# Side-chain swaps in an antibody against an Actinobacillus RelE/ParE protein

A helical phenylalanine, surrounded by both antibody chains, marked the modelled site on the target, a RelE/ParE family plasmid stabilization system protein from Actinobacillus.

Target sequence: MLPKTIIYTPQAQRNLIEIAHNIVDFAGLESAIKVIGYIRKSVNLLAEFPEMGVQGIVKGTREIYPRRYRVVYKETEQNIIIITIMHGKRLYPR

Starting antibody Fv: VH: EVQLVQSGAEVKKPGSSVKVSCKASGGIISDDIYSWVRQAPGQGLEWMGGIDPILDDTNYAQKFQGRVTITADESTSTAYMELSSLRSEDTAVYYCARYDLGLGYIASWGQGTLVTVSS VL: NFMLTQPHSVSESPGKTVTISCTRSSGSIGSSYVYWYQQRPGSAPTTVIYRYTQRPSGVPDRFSGSIDSSSNSASLTISGLKTEDEADYYCQSADVTRGLIVFGGGTKLTVL

In silico complex, binder last:
Amino acid sequence: MLPKTIIYTPQAQRNLIEIAHNIVDFAGLESAIKVIGYIRKSVNLLAEFPEMGVQGIVKGTREIYPRRYRVVYKETEQNIIIITIMHGKRLYPR
Amino acid sequence: EVQLVQSGAEVKKPGSSVKVSCKASGGIISDDIYSWVRQAPGQGLEWMGGIDPILDDTNYAQKFQGRVTITADESTSTAYMELSSLRSEDTAVYYCARYDLGLGYIASWGQGTLVTVSS
Amino acid sequence: NFMLTQPHSVSESPGKTVTISCTRSSGSIGSSYVYWYQQRPGSAPTTVIYRYTQRPSGVPDRFSGSIDSSSNSASLTISGLKTEDEADYYCQSADVTRGLIVFGGGTKLTVL
Repeated sequence: MLPKTIIYTPQAQRNLIEIAHNIVDFAGLESAIKVIGYIRKSVNLLAEFPEMGVQGIVKGTREIYPRRYRVVYKETEQNIIIITIMHGKRLYPR
Repeated sequence: EVQLVQSGAEVKKPGSSVKVSCKASGGIISDDIYSWVRQAPGQGLEWMGGIDPILDDTNYAQKFQGRVTITADESTSTAYMELSSLRSEDTAVYYCARYDLGLGYIASWGQGTLVTVSS
Repeated sequence: NFMLTQPHSVSESPGKTVTISCTRSSGSIGSSYVYWYQQRPGSAPTTVIYRYTQRPSGVPDRFSGSIDSSSNSASLTISGLKTEDEADYYCQSADVTRGLIVFGGGTKLTVL
């Protein structure tokens, strides 16, 4: 089975930037890079294992929790769409 | 809310060490970044260092490099700061502070621990 | 490393407005966010402004923050001063490359 293509929405891209900014101010640039890298590495696994996430709170979505961050995604026939990313203790859905 | 409860006041002799604990209740220690900040009597806030428990990454102020060790224990939800080779100028109130990665600011401070270093 | 310089003290009357400055000695004030803390006597600090301008839940909207790149500074402004605002105020920023936190020296606010 061919791996699916990972697509980050504009919102998910902005979410990653915000996460990096929050970490960098209190743990430094190196820590921010490590956390973002871990999130992206975990997301990349969804290309081969699209059902590894739990059923999402929003119908039709699934979620994974790399380093305590909630990654909300949905699977299509060819793609994995990363919808939003936030710290797992933030309110969701809003 | 996450509450931070620190260990009690200590009186120490010069040359000894102190280890202050900071228990996080109502939360998971590895969710956030924990910093230690001290305040000498009548003085301002001085950052000592911090830890990201997930990465086990620590940063220390240069002034304390080599004397301070910050750790966290997920099983007890407790952060620790140990300061060695104590001197009289280390007399201060020591605070732990929790930077809430979900909110983006320090949302919890411990009540402070007075460490008195006297001969 | 850089330093954050604050006035040692400021005073103003109830109902008036006060502004506390926080000037960065080297590098741009815009290179890392500025945070503001209030500390009443005998108490731990609390956050009153984060990320230059934002208020935590529960902080009154008479507290506001700003930056000015021409003076390389951030400011805390408290309008409609109340006697309960009498406290020490600290700005804080970071050397993000080294992962170091820097506090300003603190400002004692007296409300007369």

All structures and binding outcomes described here were computed, not measured. Numbering is sequential along each chain. H: and L: mark the antibody's heavy and light chains, while unprefixed positions, such as that phenylalanine, Phe26, belong to the target. Each trial modified the best design so far, called the parent.

## 1. H:Asn59 to Glu

H:Asn59, in CDR-H2, hydrogen-bonded to the backbone of Ala27. Predicted affinity fell sharply with glutamate, and the parent was kept. The variant could not be placed reliably on the target, so any explanation is tentative, but a carboxylate cannot replace an amide as a hydrogen-bond donor.

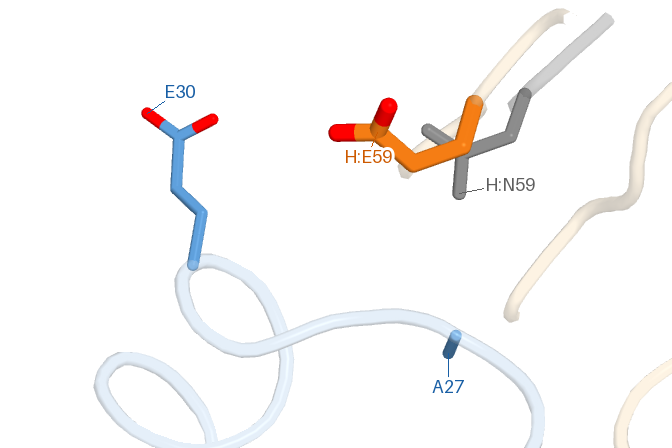
H:Asn59 to Glu near Ala27 and Glu30, with the old side chain gray, the new one orange and target residues blue. The close-ups each come from a single predicted structure, whose polar contacts are dashed; only those that persist from model to model count as bonds in the text.

## 2. L:Arg51 to Ser and L:Gln92 to Tyr

L:Arg51 (CDR-L2) formed a salt bridge with Glu18 and a hydrogen bond to Asn22, while L:Gln92 (CDR-L3) lay against Phe26. The pair was predicted to destabilize the complex greatly and was dropped. Tyrosine kept the Phe26 contact and bonded to the Asp25 backbone, but serine found no stable partner. Losing the arginine's interactions may have outweighed the gain.

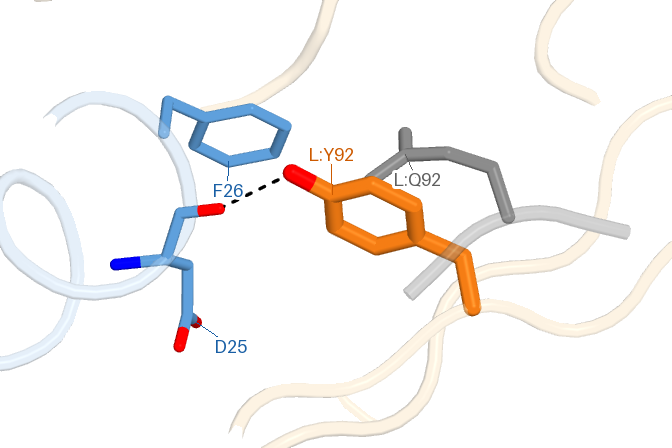
L:Gln92 to Tyr beside Asp25 and Phe26.

## 3. H:Tyr99 to Val

H:Tyr99, in CDR-H3, contacted Phe26 and Asn22 and bonded to the latter's backbone. Predicted affinity rose, and this variant became the parent. Valine retained Phe26, while H:Leu101 left His87 and hydrogen-bonded to Asn22 through its own backbone. The smaller side chain plausibly let the loop settle against the helix.

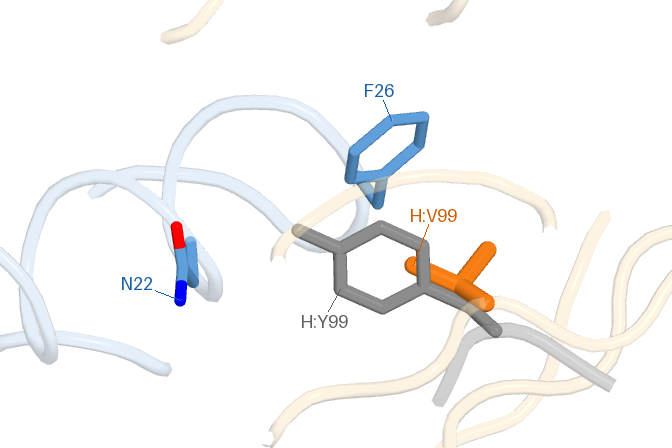
H:Tyr99 to Val beside Asn22 and Phe26.

## 4. H:Asp100 to Glu and H:Leu101 to Gln

In CDR-H3, H:Asp100 formed a salt bridge with Lys89, and H:Leu101 touched Ile23 as well as Asn22. These swaps lowered predicted affinity and were discarded. Glutamine traded Ile23 for a hydrogen bond to Tyr69, and glutamate only grazed Lys89, suggesting that the bridge depended on length as well as charge.

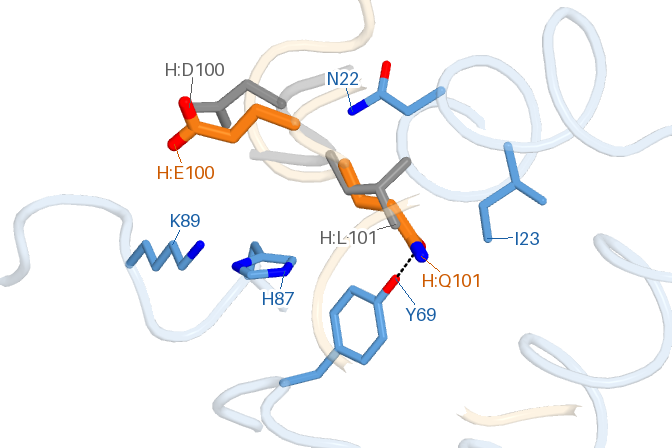
H:Asp100 to Glu and H:Leu101 to Gln with Asn22, Ile23, Tyr69 and Lys89.

## 5. L:Ile101 to Val

L:Ile101, in CDR-L3, rested on Phe26. Predicted affinity was essentially unchanged, so the parent stood. Valine still reached the ring, and the missing carbon appeared dispensable.

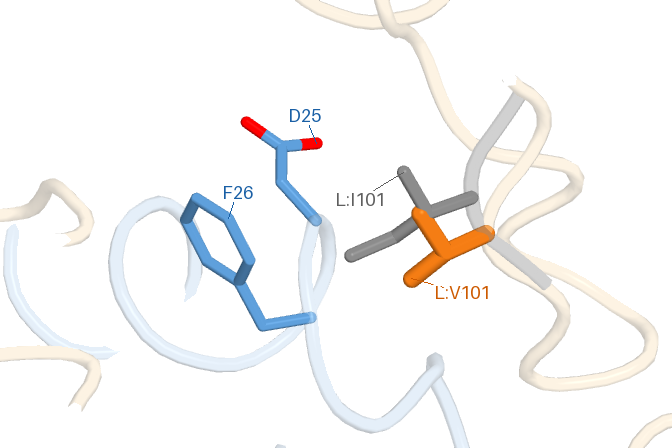
L:Ile101 to Val near Asp25 and Phe26.

## 6. L:Arg51 to Tyr

The arginine that engaged Glu18 and Asn22 was now replaced alone. The swap was predicted to destabilize the complex and was not kept. Tyrosine preserved a hydrogen bond to Asn22 but lost Glu18, pointing to the salt bridge as the likely cost.

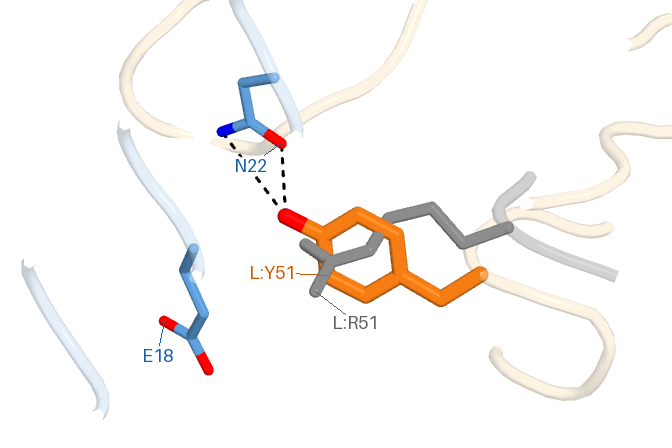
L:Arg51 to Tyr with Glu18 and Asn22.

## 7. H:Asp31 to Asn, H:Asp100 to Leu and L:Tyr35 to Lys

H:Asp31 (CDR-H1) paired with Arg68 and made a backbone hydrogen bond to His87, while H:Asp100 paired with Lys89. L:Tyr35 (CDR-L1) bonded to Asp25 and flanked Phe26. Predicted affinity fell steeply, leaving the parent in place. No dependable binding arrangement emerged, although removing acids opposite a basic patch was a plausible contributor.

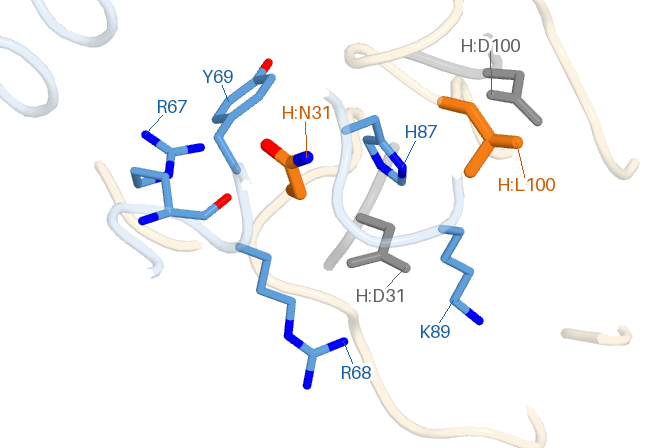
H:Asp31 to Asn and H:Asp100 to Leu near Arg68, His87 and Lys89.

## 8. H:Ile28 to Ser and H:Ile106 to Glu

H:Ile28 (CDR-H1) brushed Arg68, and H:Ile106 (CDR-H3) sat against Phe26. A large fall in predicted affinity ruled out the pair. Serine made no lasting contact, while glutamate remained against Phe26, where partly burying a charge was probably costly.

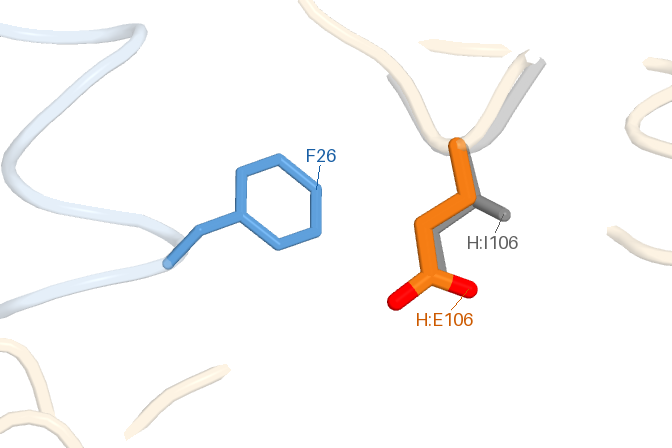
H:Ile106 to Glu beside Phe26.

## 9. H:Asp31 to Asn, H:Leu101 to Thr and L:Ile101 to Tyr

In the parent, H:Asp31 engaged Arg68 and His87, H:Leu101 met Asn22 and Ile23, and L:Ile101 touched Phe26. The combination was predicted to destabilize the complex severely and was set aside. Threonine kept the leucine's contacts, and tyrosine added a bond to the Phe26 backbone. Asparagine bonded to the Arg67 backbone, but the Arg68 salt bridge vanished, as did that between H:Asp32 and Lys89. The new hydrogen bonds may have been poor compensation for these ion pairs.

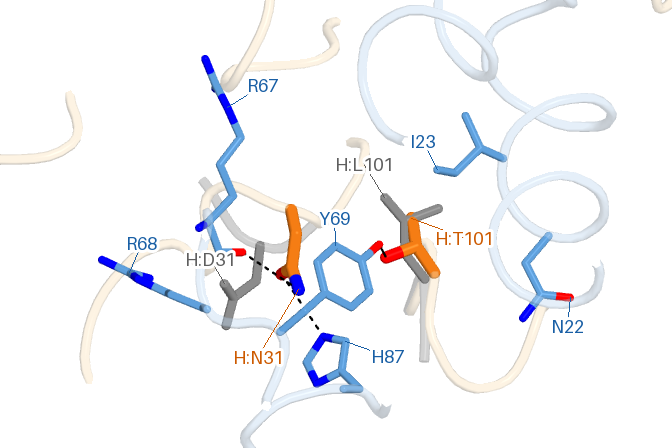
H:Asp31 to Asn and H:Leu101 to Thr near Asn22, Ile23, Arg67 and Arg68, with the old binder overlaid on the new pose.

## 10. H:Leu101 to Arg

The leucine touched Ile23 with its side chain and Asn22 with its backbone. With arginine, predicted affinity held about level, and the parent was retained. The new side chain lay against Tyr69 and His87 instead, while the backbone bond survived, which may explain the tolerance.

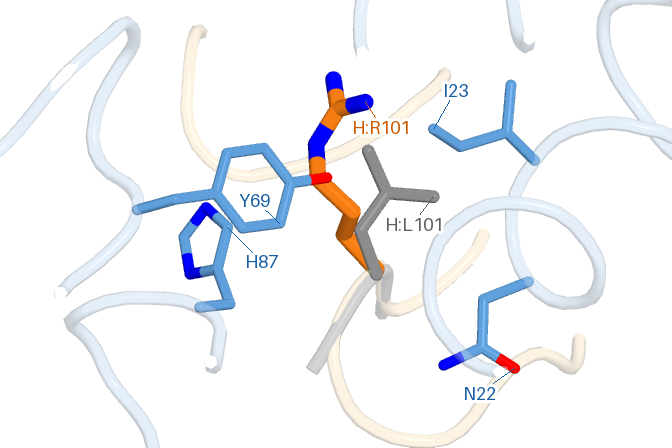
H:Leu101 to Arg among Asn22, Ile23, Tyr69 and His87.

## 11. H:Val99 to Arg and H:Leu101 to Ile

H:Val99 contacted Phe26, and H:Leu101 contacted Asn22 and Ile23. Predicted affinity fell far below the parent's, and neither swap was kept. Arginine lay against Phe26, while isoleucine moved to His87 and lost the backbone bond to Asn22. Renewed bulk at H:99 or branching near the backbone at H:101 could have displaced the loop.

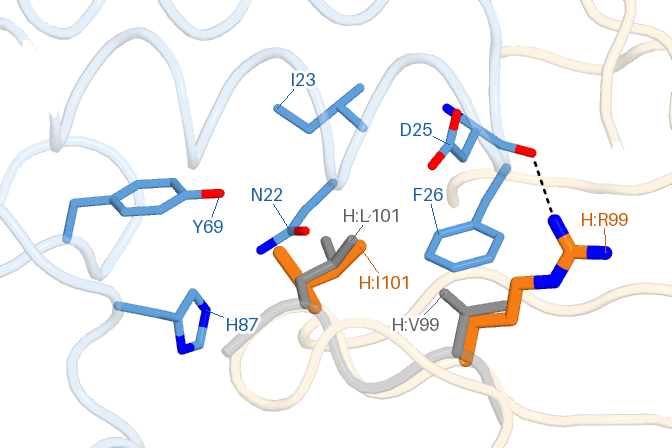
H:Val99 to Arg and H:Leu101 to Ile with Asn22, Ile23, Phe26 and His87.

## 12. H:Gly104 to Asn

H:Gly104, in CDR-H3, only skimmed Asn22 and Phe26. Asparagine was predicted to destabilize the complex, so glycine stayed. The new side chain hydrogen-bonded to Asn22 while the H:Leu101 backbone ceased to, suggesting that it had displaced a more useful interaction.

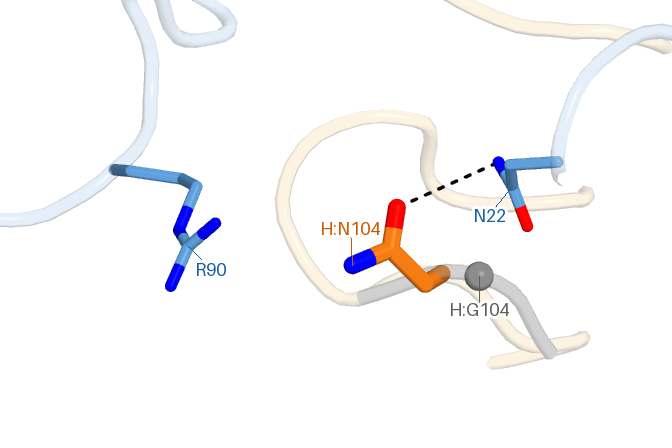
H:Gly104 to Asn near Asn22 and Arg90.

## 13. L:Tyr35 to Ala

L:Tyr35 hydrogen-bonded to Asp25 and lay across both Asp25 and Phe26. Predicted affinity fell on truncation, and the tyrosine was retained. Alanine had no consistent contact with the target, presumably being too short to serve either role.

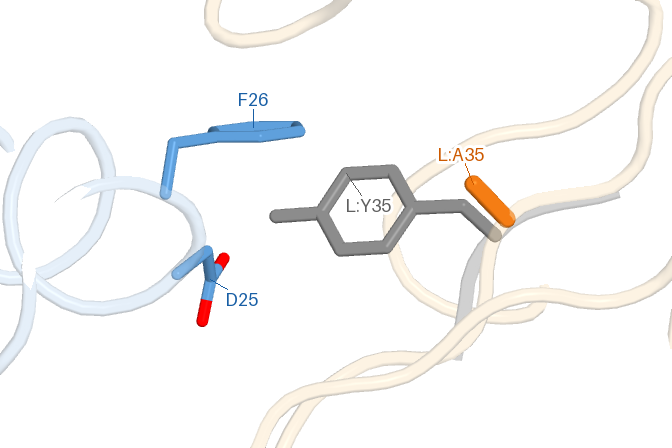
L:Tyr35 to Ala beside Asp25 and Phe26.

## 14. H:Gly102 to Ser and L:Ile101 to Val

H:Gly102 (CDR-H3) made only glancing contact with Asn22, His87, Lys89 and Arg90, and L:Ile101 rested on Phe26. The pair was predicted to stabilize the complex, and both swaps entered the parent. Serine fitted against His87, Lys89 and Arg90, whereas valine scarcely reached Asp25 and Phe26. Because valine alone had been neutral in trial 5, serine probably supplied the gain.

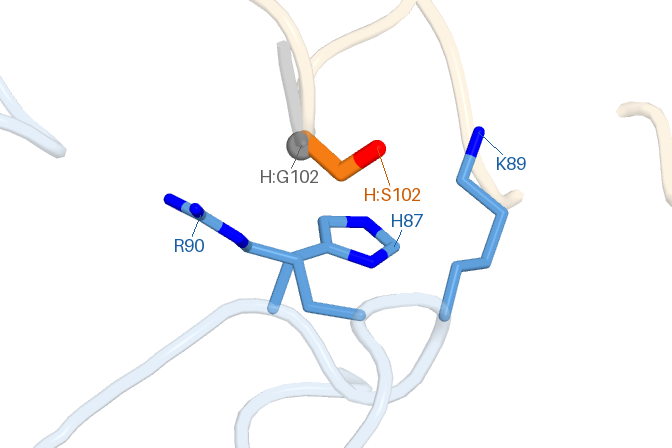
H:Gly102 to Ser with His87, Lys89 and Arg90.

## 15. H:Ser102 to Gln and L:Ala94 to Tyr

H:Ser102 touched His87, Lys89 and Arg90, and L:Ala94 (CDR-L3) touched Asp25. Predicted affinity fell heavily, and the parent stood. Glutamine lost Lys89, and although tyrosine added Gly28, nearby L:Val96 parted from Val24. H:Ile33 also left Phe26. Either larger side chain may have pushed the surfaces out of alignment.

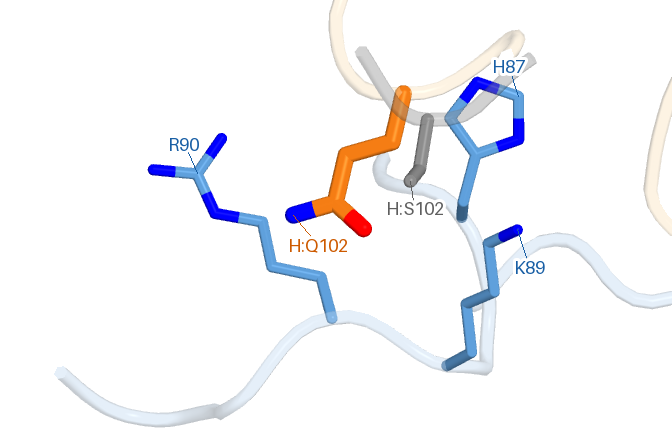
H:Ser102 to Gln with His87, Lys89 and Arg90.

## 16. H:Ile33 to Tyr, H:Asp52 to Phe and L:Val101 to Leu

H:Ile33 (CDR-H1) contacted Ile23, Phe26 and Ala27. H:Asp52 (CDR-H2) hardly reached Ser31 and Val35, and L:Val101 grazed Asp25 and Phe26. Predicted affinity rose, and all three swaps were adopted. Tyrosine bonded to the Phe26 backbone, phenylalanine covered Ile23, Ala27, Ser31 and Val35, and leucine restored packing against Phe26. Fuller coverage of this largely nonpolar surface was the likely benefit, though no swap was tested alone.

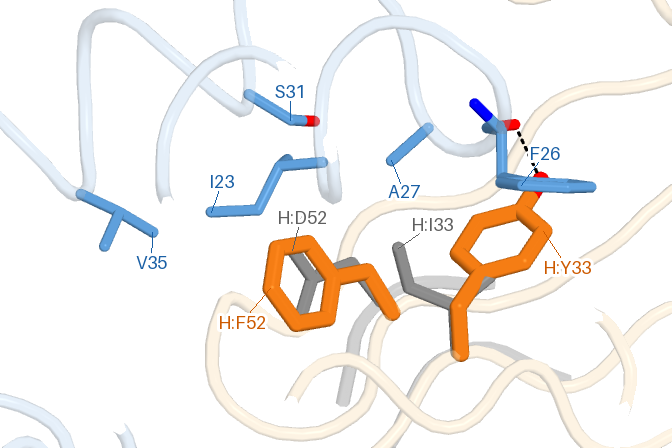
H:Ile33 to Tyr and H:Asp52 to Phe among Ile23, Phe26, Ala27, Ser31 and Val35.

## The resulting design and what the target favors

The best design came from trial 16, with predicted affinity far above that of the start. It carried H:Tyr33, H:Phe52, H:Val99, H:Ser102 and L:Leu101.

Final sequence: VH: EVQLVQSGAEVKKPGSSVKVSCKASGGIISDDYYSWVRQAPGQGLEWMGGIFPILDDTNYAQKFQGRVTITADESTSTAYMELSSLRSEDTAVYYCARVDLSLGYIASWGQGTLVTVSS VL: NFMLTQPHSVSESPGKTVTISCTRSSGSIGSSYVYWYQQRPGSAPTTVIYRYTQRPSGVPDRFSGSIDSSSNSASLTISGLKTEDEADYYCQSADVTRGLLVFGGGTKLTVL

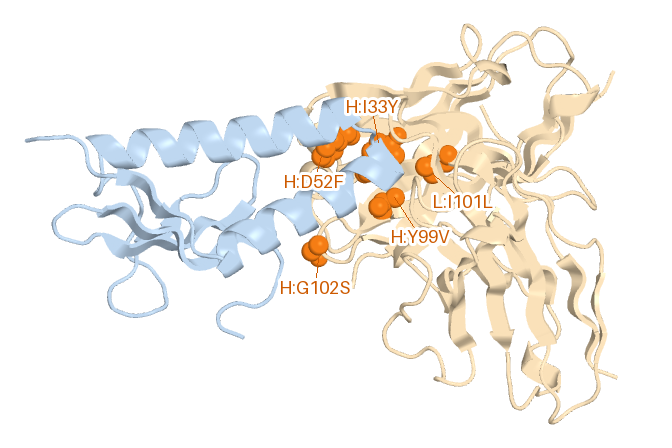
The final complex, with the target pale blue, the binder pale orange and side chains differing from the start as orange spheres.

The predictions favored an uncharged enclosure for Phe26, with aliphatic side chains at H:99, H:106 and L:101 and a tyrosine at L:35 that also bonded to Asp25. Aromatics at H:33 and H:52, tested only together and with L:Leu101, extended this surface. Around it, they favored complementary charges: aspartates at H:31, H:32 and H:100 facing Arg68 and Lys89, and arginine at L:51 facing Glu18. CDR-H3 fared best with serine at H:102, glycine at H:104 and the H:101 backbone free to reach Asn22, while asparagine suited H:59.

On these predictions, a binder should avoid placing charge against Phe26, trading salt bridges for neutral hydrogen bonds, or enlarging H:102 and L:94 together.